Side-chain swaps in a nanobody against an MntA antitoxin

The binder covered a mostly helical surface of its target, an MntA family adenylyltransferase antitoxin from a type VII toxin-antitoxin system of Bacillota. One side of this surface was a short helix, and the other was a long helix bearing both nonpolar and polar side chains. The binder was a nanobody (VHH) of 113 residues, numbered here sequentially along the chain.

Target sequence: MQGLGEKEIKLIINFLQERVNPLFILLFGSAAQDRLRADSDIDLAFLAEQKTEAWYRYQLAQELAELLQREVDLVDLREASTVLTAQIVGTGKIVFSRDEIARQWFFMRALKEYALLNERRQVILEAIKKRGRVYGEGCDYQ

Starting nanobody: DVQLVESGGGLVQPGGSLRLSCAASESISGILLMAWYRQGPGEQRELVAVITLGGTPVYADSVKGRFTISRDNAKNMVYLLMSNLRPEDTAVYYCNRLAGNPWGQGTQVTVSS

Modelled complex:
Amino acid sequence: MQGLGEKEIKLIINFLQERVNPLFILLFGSAAQDRLRADSDIDLAFLAEQKTEAWYRYQLAQELAELLQREVDLVDLREASTVLTAQIVGTGKIVFSRDEIARQWFFMRALKEYALLNERRQVILEAIKKRGRVYGEGCDYQ
Amino acid sequence: DVQLVESGGGLVQPGGSLRLSCAASESISGILLMAWYRQGPGEQRELVAVITLGGTPVYADSVKGRFTISRDNAKNMVYLLMSNLRPEDTAVYYCNRLAGNPWGQGTQVTVSS
Repeated sequence: MQGLGEKEIKLIINFLQERVNPLFILLFGSAAQDRLRADSDIDLAFLAEQKTEAWYRYQLAQELAELLQREVDLVDLREASTVLTAQIVGTGKIVFSRDEIARQWFFMRALKEYALLNERRQVILEAIKKRGRVYGEGCDYQ
Repeated sequence: DVQLVESGGGLVQPGGSLRLSCAASESISGILLMAWYRQGPGEQRELVAVITLGGTPVYADSVKGRFTISRDNAKNMVYLLMSNLRPEDTAVYYCNRLAGNPWGQGTQVTVSS
């Protein structure tokens, strides 16, 4: 198993720069861990000034897959869930950044949201344990 | 749940340096996000720095350029190297994962002229 070559990474960066003008790009999944198989998907995430439409991201992913001869999953970080964003930030490799201040701000905000989400979940789980019963998540919200 | 023990705090002068250590009771090699927080007198606990499993550090604006977070997964350790310390860095510092794990005792850092 091996990671993406320098040529493929440059191709990805140039392709995305021309189409979405990203502030930064991450590679995640098996390619980020140098465990890419010949049939493995290439998992990419980006942040741009504007949110991209889902139909357009699908089109971009298909075009990029043609160029790379591999399936491509393309995630817009402006639309990704709190959990997915934390997973991407936590396991991914930054392959391009043109605004490191914006990237650091985005990362810190995303990680703060993730921490708050988990803190809220922990409070709920502790309340369930103390009551000894489960009535959905909220037990007493009437 | 992971037990975490913070150490390395102390009294330092402004401009000084300290290295905080965090020892985990279990392997941290599977923990996606390890962090340092701090809580000053009468303040809420705030996130100071995060180190990802992939080795990417993330810092709060107030500490960028002065603090360095790192992790040693083989030793189950997380570190915070603090330099050019200021009185406003005075706080109890806590290590934790970003996942609602119980808090340790923390380690006191006091920066006093």

At the start, the binder's L32, T52 and G54 met the short helix around target G90. Binder L33, V50, V58 and L98 gathered around target L111 on the long helix, and binder T56 rested on target F107.

Nothing was measured in the laboratory: every structure and outcome here was computed. Each variant was made from, and compared with, the best design so far, called the parent sequence.

Variant 1. Three swaps came together: L to F at position 33 in CDR1, T to F at position 56 in CDR2, and G to T at position 100 in CDR3. Predicted affinity was higher. Binder F33 kept the leucine's contacts with target L111 and Y114 and also reached A86 and G90, bridging the two helices. Position 56 moved from target F107 to I94, while T100, like the glycine, only grazed target N118 and Q122. Nearby, binder A99 gained contact with target A115 and E119, and binder N101 with Q122. No single swap could be credited, and all three passed into the parent sequence.

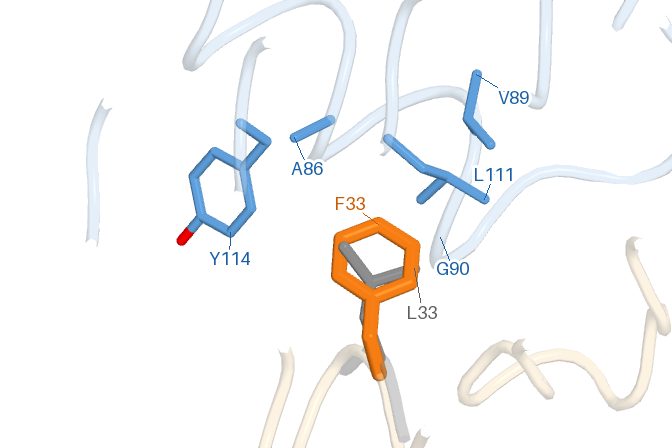
L to F at binder position 33 near target A86, G90, L111 and Y114, with the old side chain gray, the new one orange and target residues blue, as in all the close-ups. Here and below, any dashes link polar atoms that lie close in one sampled model; the description keeps to bonds found in a majority of the models.

Variant 2. With F to H at position 56, predicted affinity was about unchanged. The histidine still lay against target I94 and added a hydrogen bond to the backbone of G92. That bond may only have offset the loss of nonpolar surface. The parent sequence kept F56.

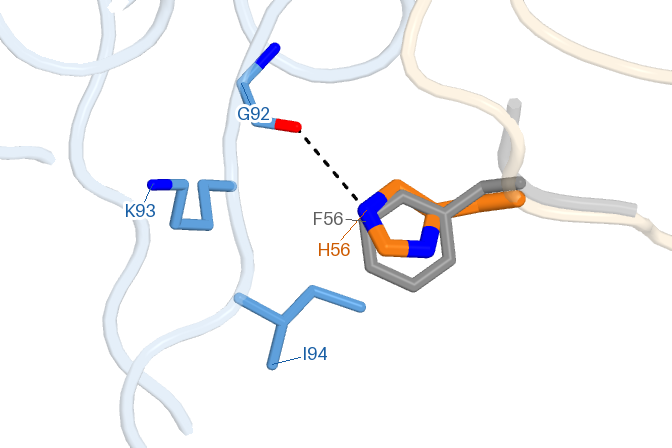
F to H at binder position 56, beside target G92, K93 and I94.

Variant 3. Swapping F to M at position 33 gave a much poorer predicted binder. Methionine touched target A86 and L111 but lost G90 and Y114. A slim, flexible chain probably filled the space between the helices less well than a flat ring.

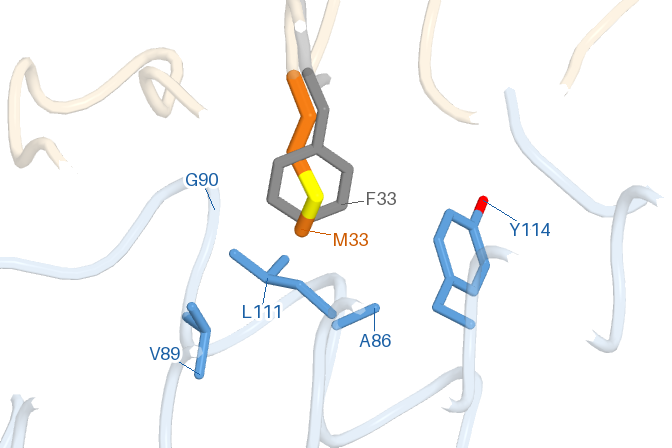
F to M at binder position 33, among target A86, V89, G90, L111 and Y114.

Variant 4. V to K at position 50, in CDR2, was expected to hurt severely. The valine had rested on target L111, and with lysine the complex could not be modelled with confidence. A plausible cause was the cost of burying a long, charged side chain against a nonpolar patch.

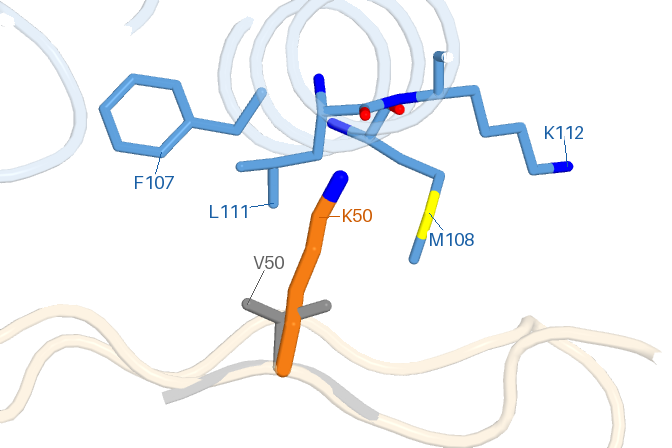
V to K at binder position 50, with the variant laid onto the earlier pose near target F107, M108, L111 and K112.

Variant 5. This variant combined L to K at position 32, L to G at position 98 and A to G at position 99. Predicted affinity was far lower, and no reliable binding arrangement emerged. In the parent sequence, L32 had touched target Q87 and G90, L98 had lain against L111, Y114 and A115, and A99 against A115 and E119. The swaps put a charge at one contact and stripped the side chains from two others, so the loss could not be assigned to any one.

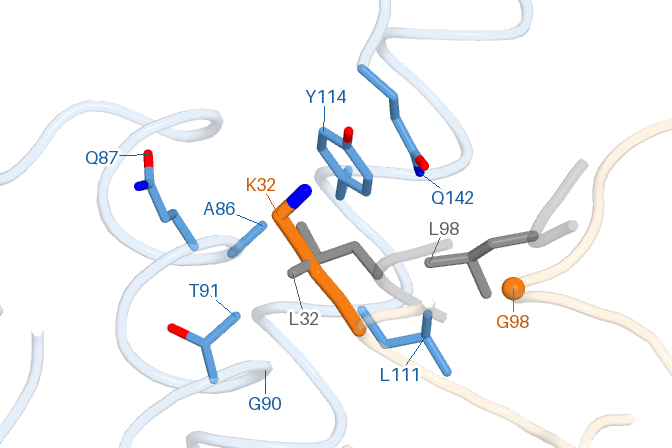
L to K at binder position 32 and L to G at position 98, near target Q87, G90, L111 and Y114.

Variant 6. L to N at position 32 made a poorer predicted binder. Where leucine had sat against target Q87 and G90, asparagine only brushed G90 and T91. The two side chains are similar in size, which suggested that leucine's nonpolar surface mattered here.

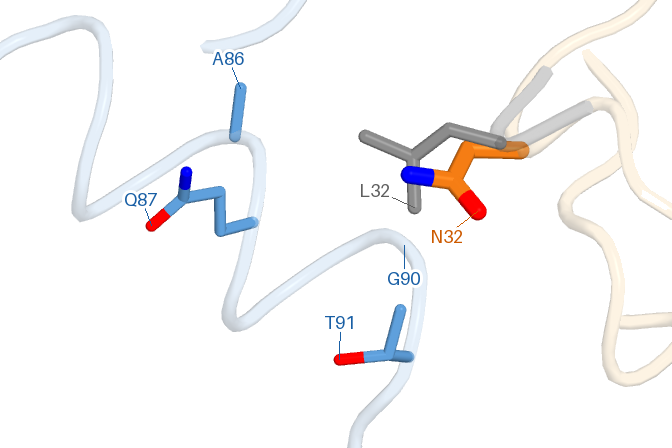
L to N at binder position 32, beside target A86, Q87, G90 and T91.

Variant 7. Predicted affinity after F to H at position 33 was lower. Histidine formed a hydrogen bond to the backbone of target A86 and stayed against L111, but no longer packed with G90 or Y114. The smaller, polar ring apparently gave up more than its new bond returned.

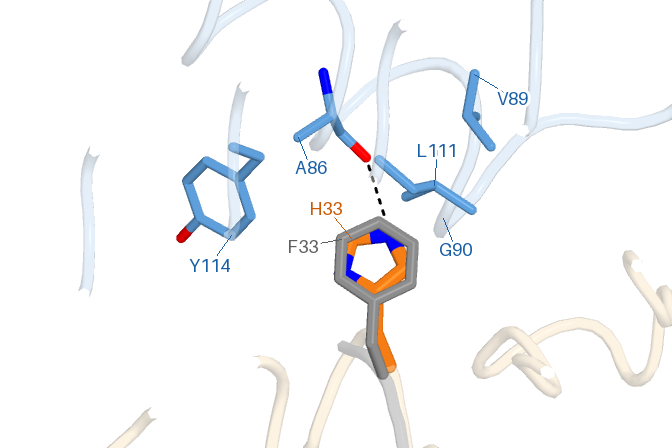
F to H at binder position 33, among target A86, G90, L111 and Y114.

Variant 8. Changing L to F at position 32 was expected to hurt. The ring kept target Q87, left G90, and reached T91 and two residues near the end of the target chain, D140 and Y141. Touching more residues brought no benefit. As with asparagine, close contact with G90 was lost, which may have been the shared cost.

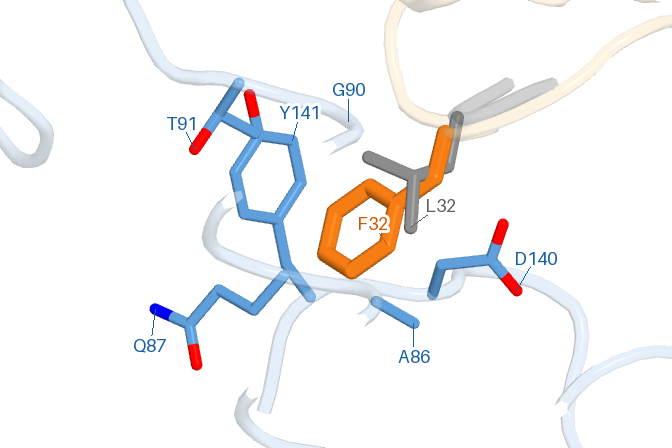
L to F at binder position 32, near target Q87, G90, T91, D140 and Y141.

Variant 9. With I in place of F at position 33, the nanobody was a far poorer predicted binder. No trustworthy model of the complex resulted, so there were no new contacts to inspect. Isoleucine is nonpolar but short and branched close to the backbone, and it probably could not span the gap from target A86 and G90 to L111 and Y114.

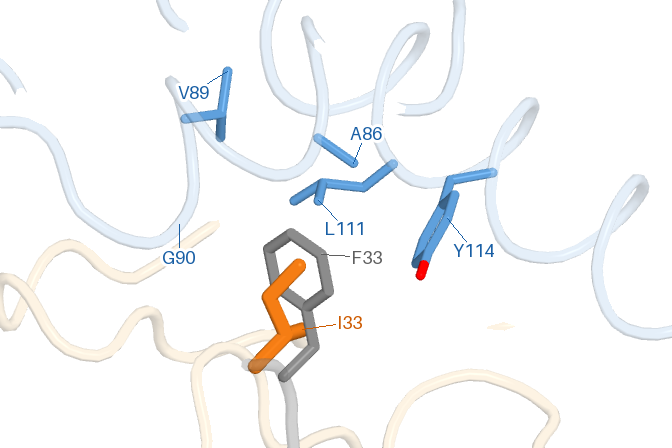
F to I at binder position 33, with target A86, G90, L111 and Y114.

Variant 10. F to Y at position 33 lowered predicted affinity. Tyrosine kept all four of phenylalanine's packing partners and added hydrogen bonds to the backbone of target A86 and G90, so the contacts did not explain the result. The hydroxyl may have crowded the site or been costly to remove from water. Both aromatic replacements had nevertheless fared less badly than methionine or isoleucine.

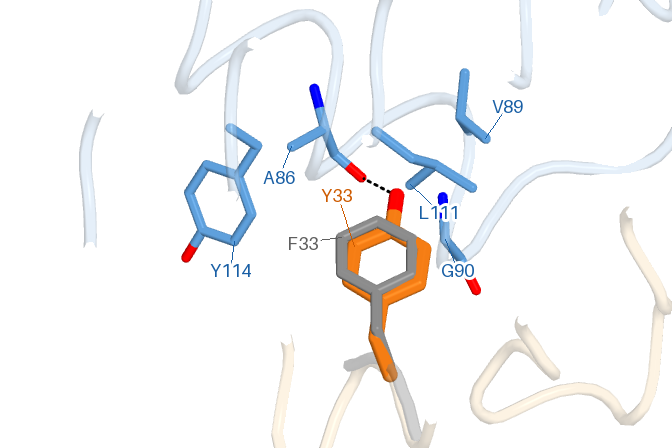
F to Y at binder position 33, among target A86, V89, G90, L111 and Y114.

Variant 11. A to T at position 99, in CDR3, was expected to make little difference. Threonine touched target Y114 instead of A115 and E119. Binder T100 took over the contact with target Q122 from N101, and binder L32 picked up target T91. These exchanges seemed to balance, and the parent sequence kept A99.

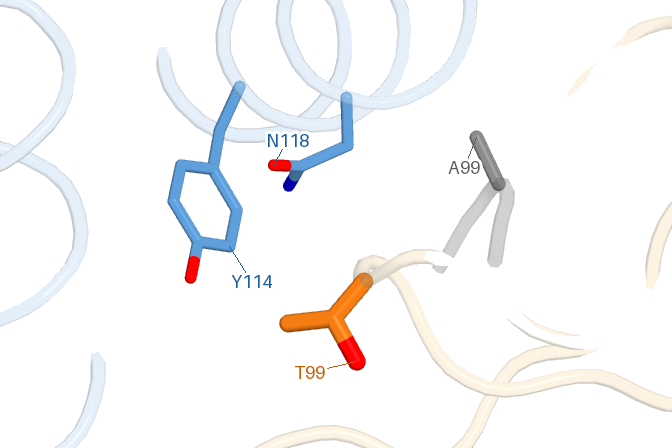
A to T at binder position 99, with the old binder laid onto the new pose near target Y114 and N118.

Variant 12. The swaps were L to Y at position 32, F to M at position 33 and G to N at position 54, and together they gave much lower predicted affinity. Y32 traded target Q87 and G90 for T91, while N54 formed hydrogen bonds to the backbone of target T91 and G92. M33 held all four of phenylalanine's contacts this time, but binder L98 lost target L111. Methionine alone had caused a large drop in variant 3, making it a likely contributor and leaving the other two effects unknown.

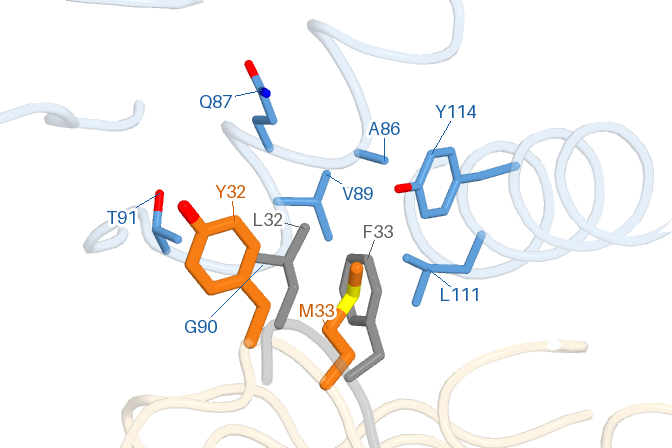
F to M at binder position 33 and L to Y at position 32, near target Q87, G90, T91, L111 and Y114.

Variant 13. L to Y at position 32, R to T at position 97 and L to G at position 98 were jointly expected to hurt a great deal. Y32 spread across target A86, Q87, G90, T91 and Y114, and a few contacts appeared elsewhere, but CDR3 largely let go of the long helix. G98 lost the leucine's packing and its backbone hydrogen bond to target N118, and A99 lost A115 and E119. Position 97 went from slight contact to none that persisted, and binder V58 left target L111. The loosened CDR3 was a likely cause, though no swap was isolated.

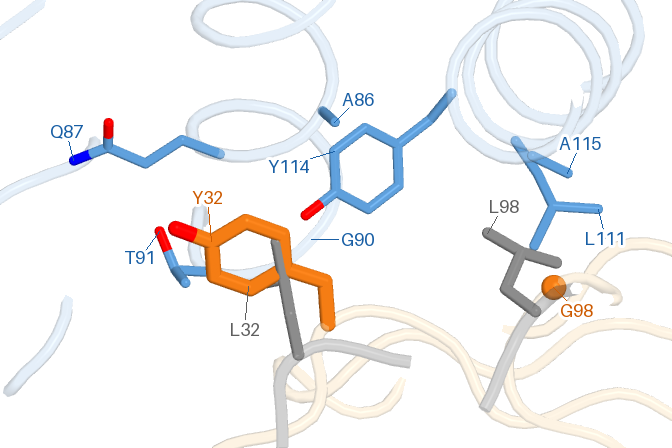
L to Y at binder position 32 and L to G at position 98, near target Q87, G90, L111, Y114 and A115.

Variant 14. Combining T to N at position 52, F to W at position 56 and A to Y at position 99 produced a much poorer predicted binder. The old residues had touched target G90, I94, and A115 with E119, respectively, whereas the variant had no dependable placement on the target. Every swap added bulk, so crowding was a possible but unconfirmed cause.

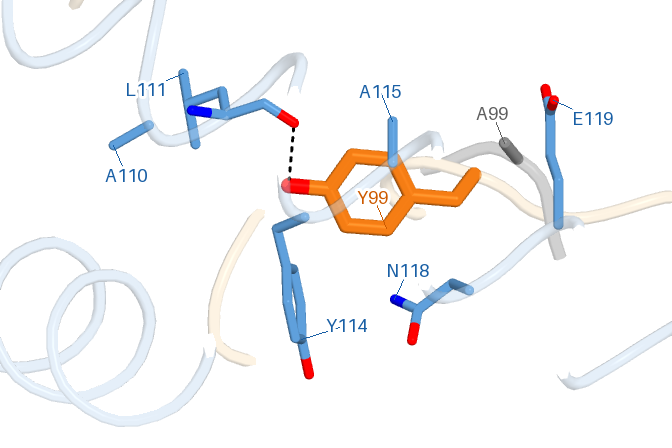
A to Y at binder position 99, with target L111, Y114, A115, N118 and E119.

Variant 15. After L to P at position 98, predicted affinity fell sharply. Proline kept target L111 but lost Y114, A115 and the backbone hydrogen bond to N118. Binder V58 and N101 also lost contacts, despite small gains in CDR1. Proline has no backbone NH to donate and restricts loop shape, either of which could have disturbed the fit of CDR3.

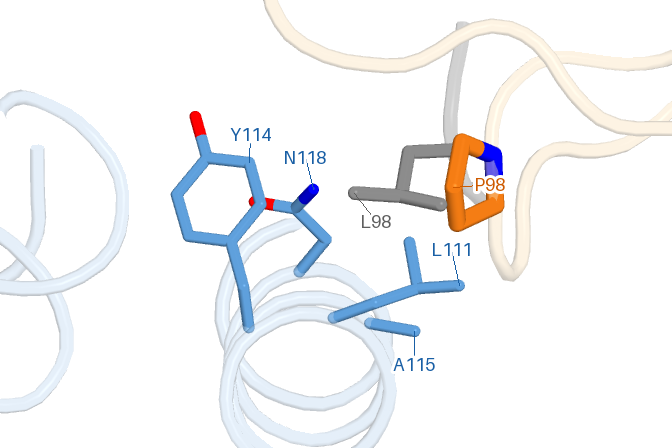
L to P at binder position 98, beside target L111, Y114, A115 and N118.

Variant 16. F to T at position 56 restored the starting residue and was expected to help. Threonine left target I94 and returned to F107 on the long helix. Since the rings of phenylalanine and histidine had both sat on I94, the smaller side chain may have let CDR2 settle more closely. Variant 1 had thus probably improved in spite of F56. This variant became the parent sequence.

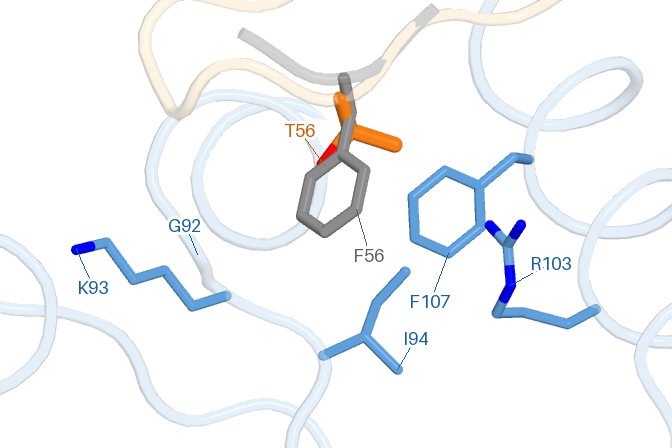
F to T at binder position 56, near target G92, I94, R103 and F107.

Variant 16 was the best design overall, with a confidently modelled interface and far higher predicted affinity than the start. It differed from the starting nanobody only by L to F at position 33 and G to T at position 100, which were never tested separately.

Final nanobody: DVQLVESGGGLVQPGGSLRLSCAASESISGILFMAWYRQGPGEQRELVAVITLGGTPVYADSVKGRFTISRDNAKNMVYLLMSNLRPEDTAVYYCNRLATNPWGQGTQVTVSS

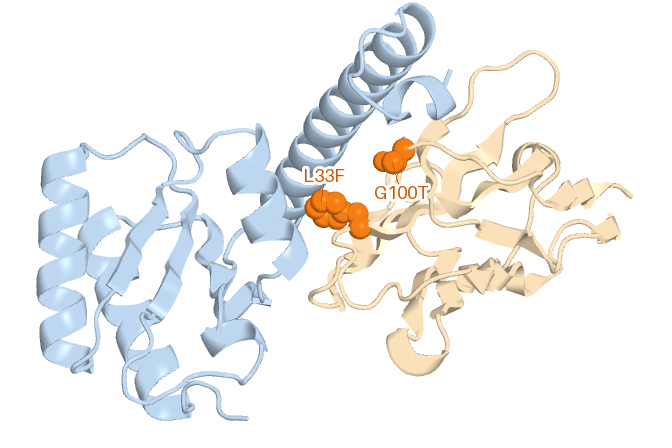
The whole final complex, with the target pale blue, the binder pale orange and side chains that differ from the start shown as orange spheres.

Against this target, the predictions favored a flat, nonpolar ring at binder position 33, joining target A86 and G90 to L111 and Y114. Phenylalanine outdid both polar rings and both nonaromatic replacements. They also favored leucine at position 32 against target Q87 and G90, valine over lysine at position 50 against L111, and a small threonine at position 56 against F107. In CDR3, they favored keeping L98, with its backbone bond to target N118, and accepted alanine or threonine at position 99.

The final model also held contacts that were not tested individually. The backbones of binder L53 and G54 bonded to target G90, and binder V58 covered target F107, M108 and L111. At the edges, binder K64 bonded to target Q104, and binder N101 to Q122 and E126.

The predictions argued against charge beside target L111, asparagine or phenylalanine at binder position 32, and proline at position 98, with glycine there also suspect. Added hydrogen bonds at positions 33 and 56 brought no predicted gain, so close nonpolar fit appeared to be the better guide at the center of this surface.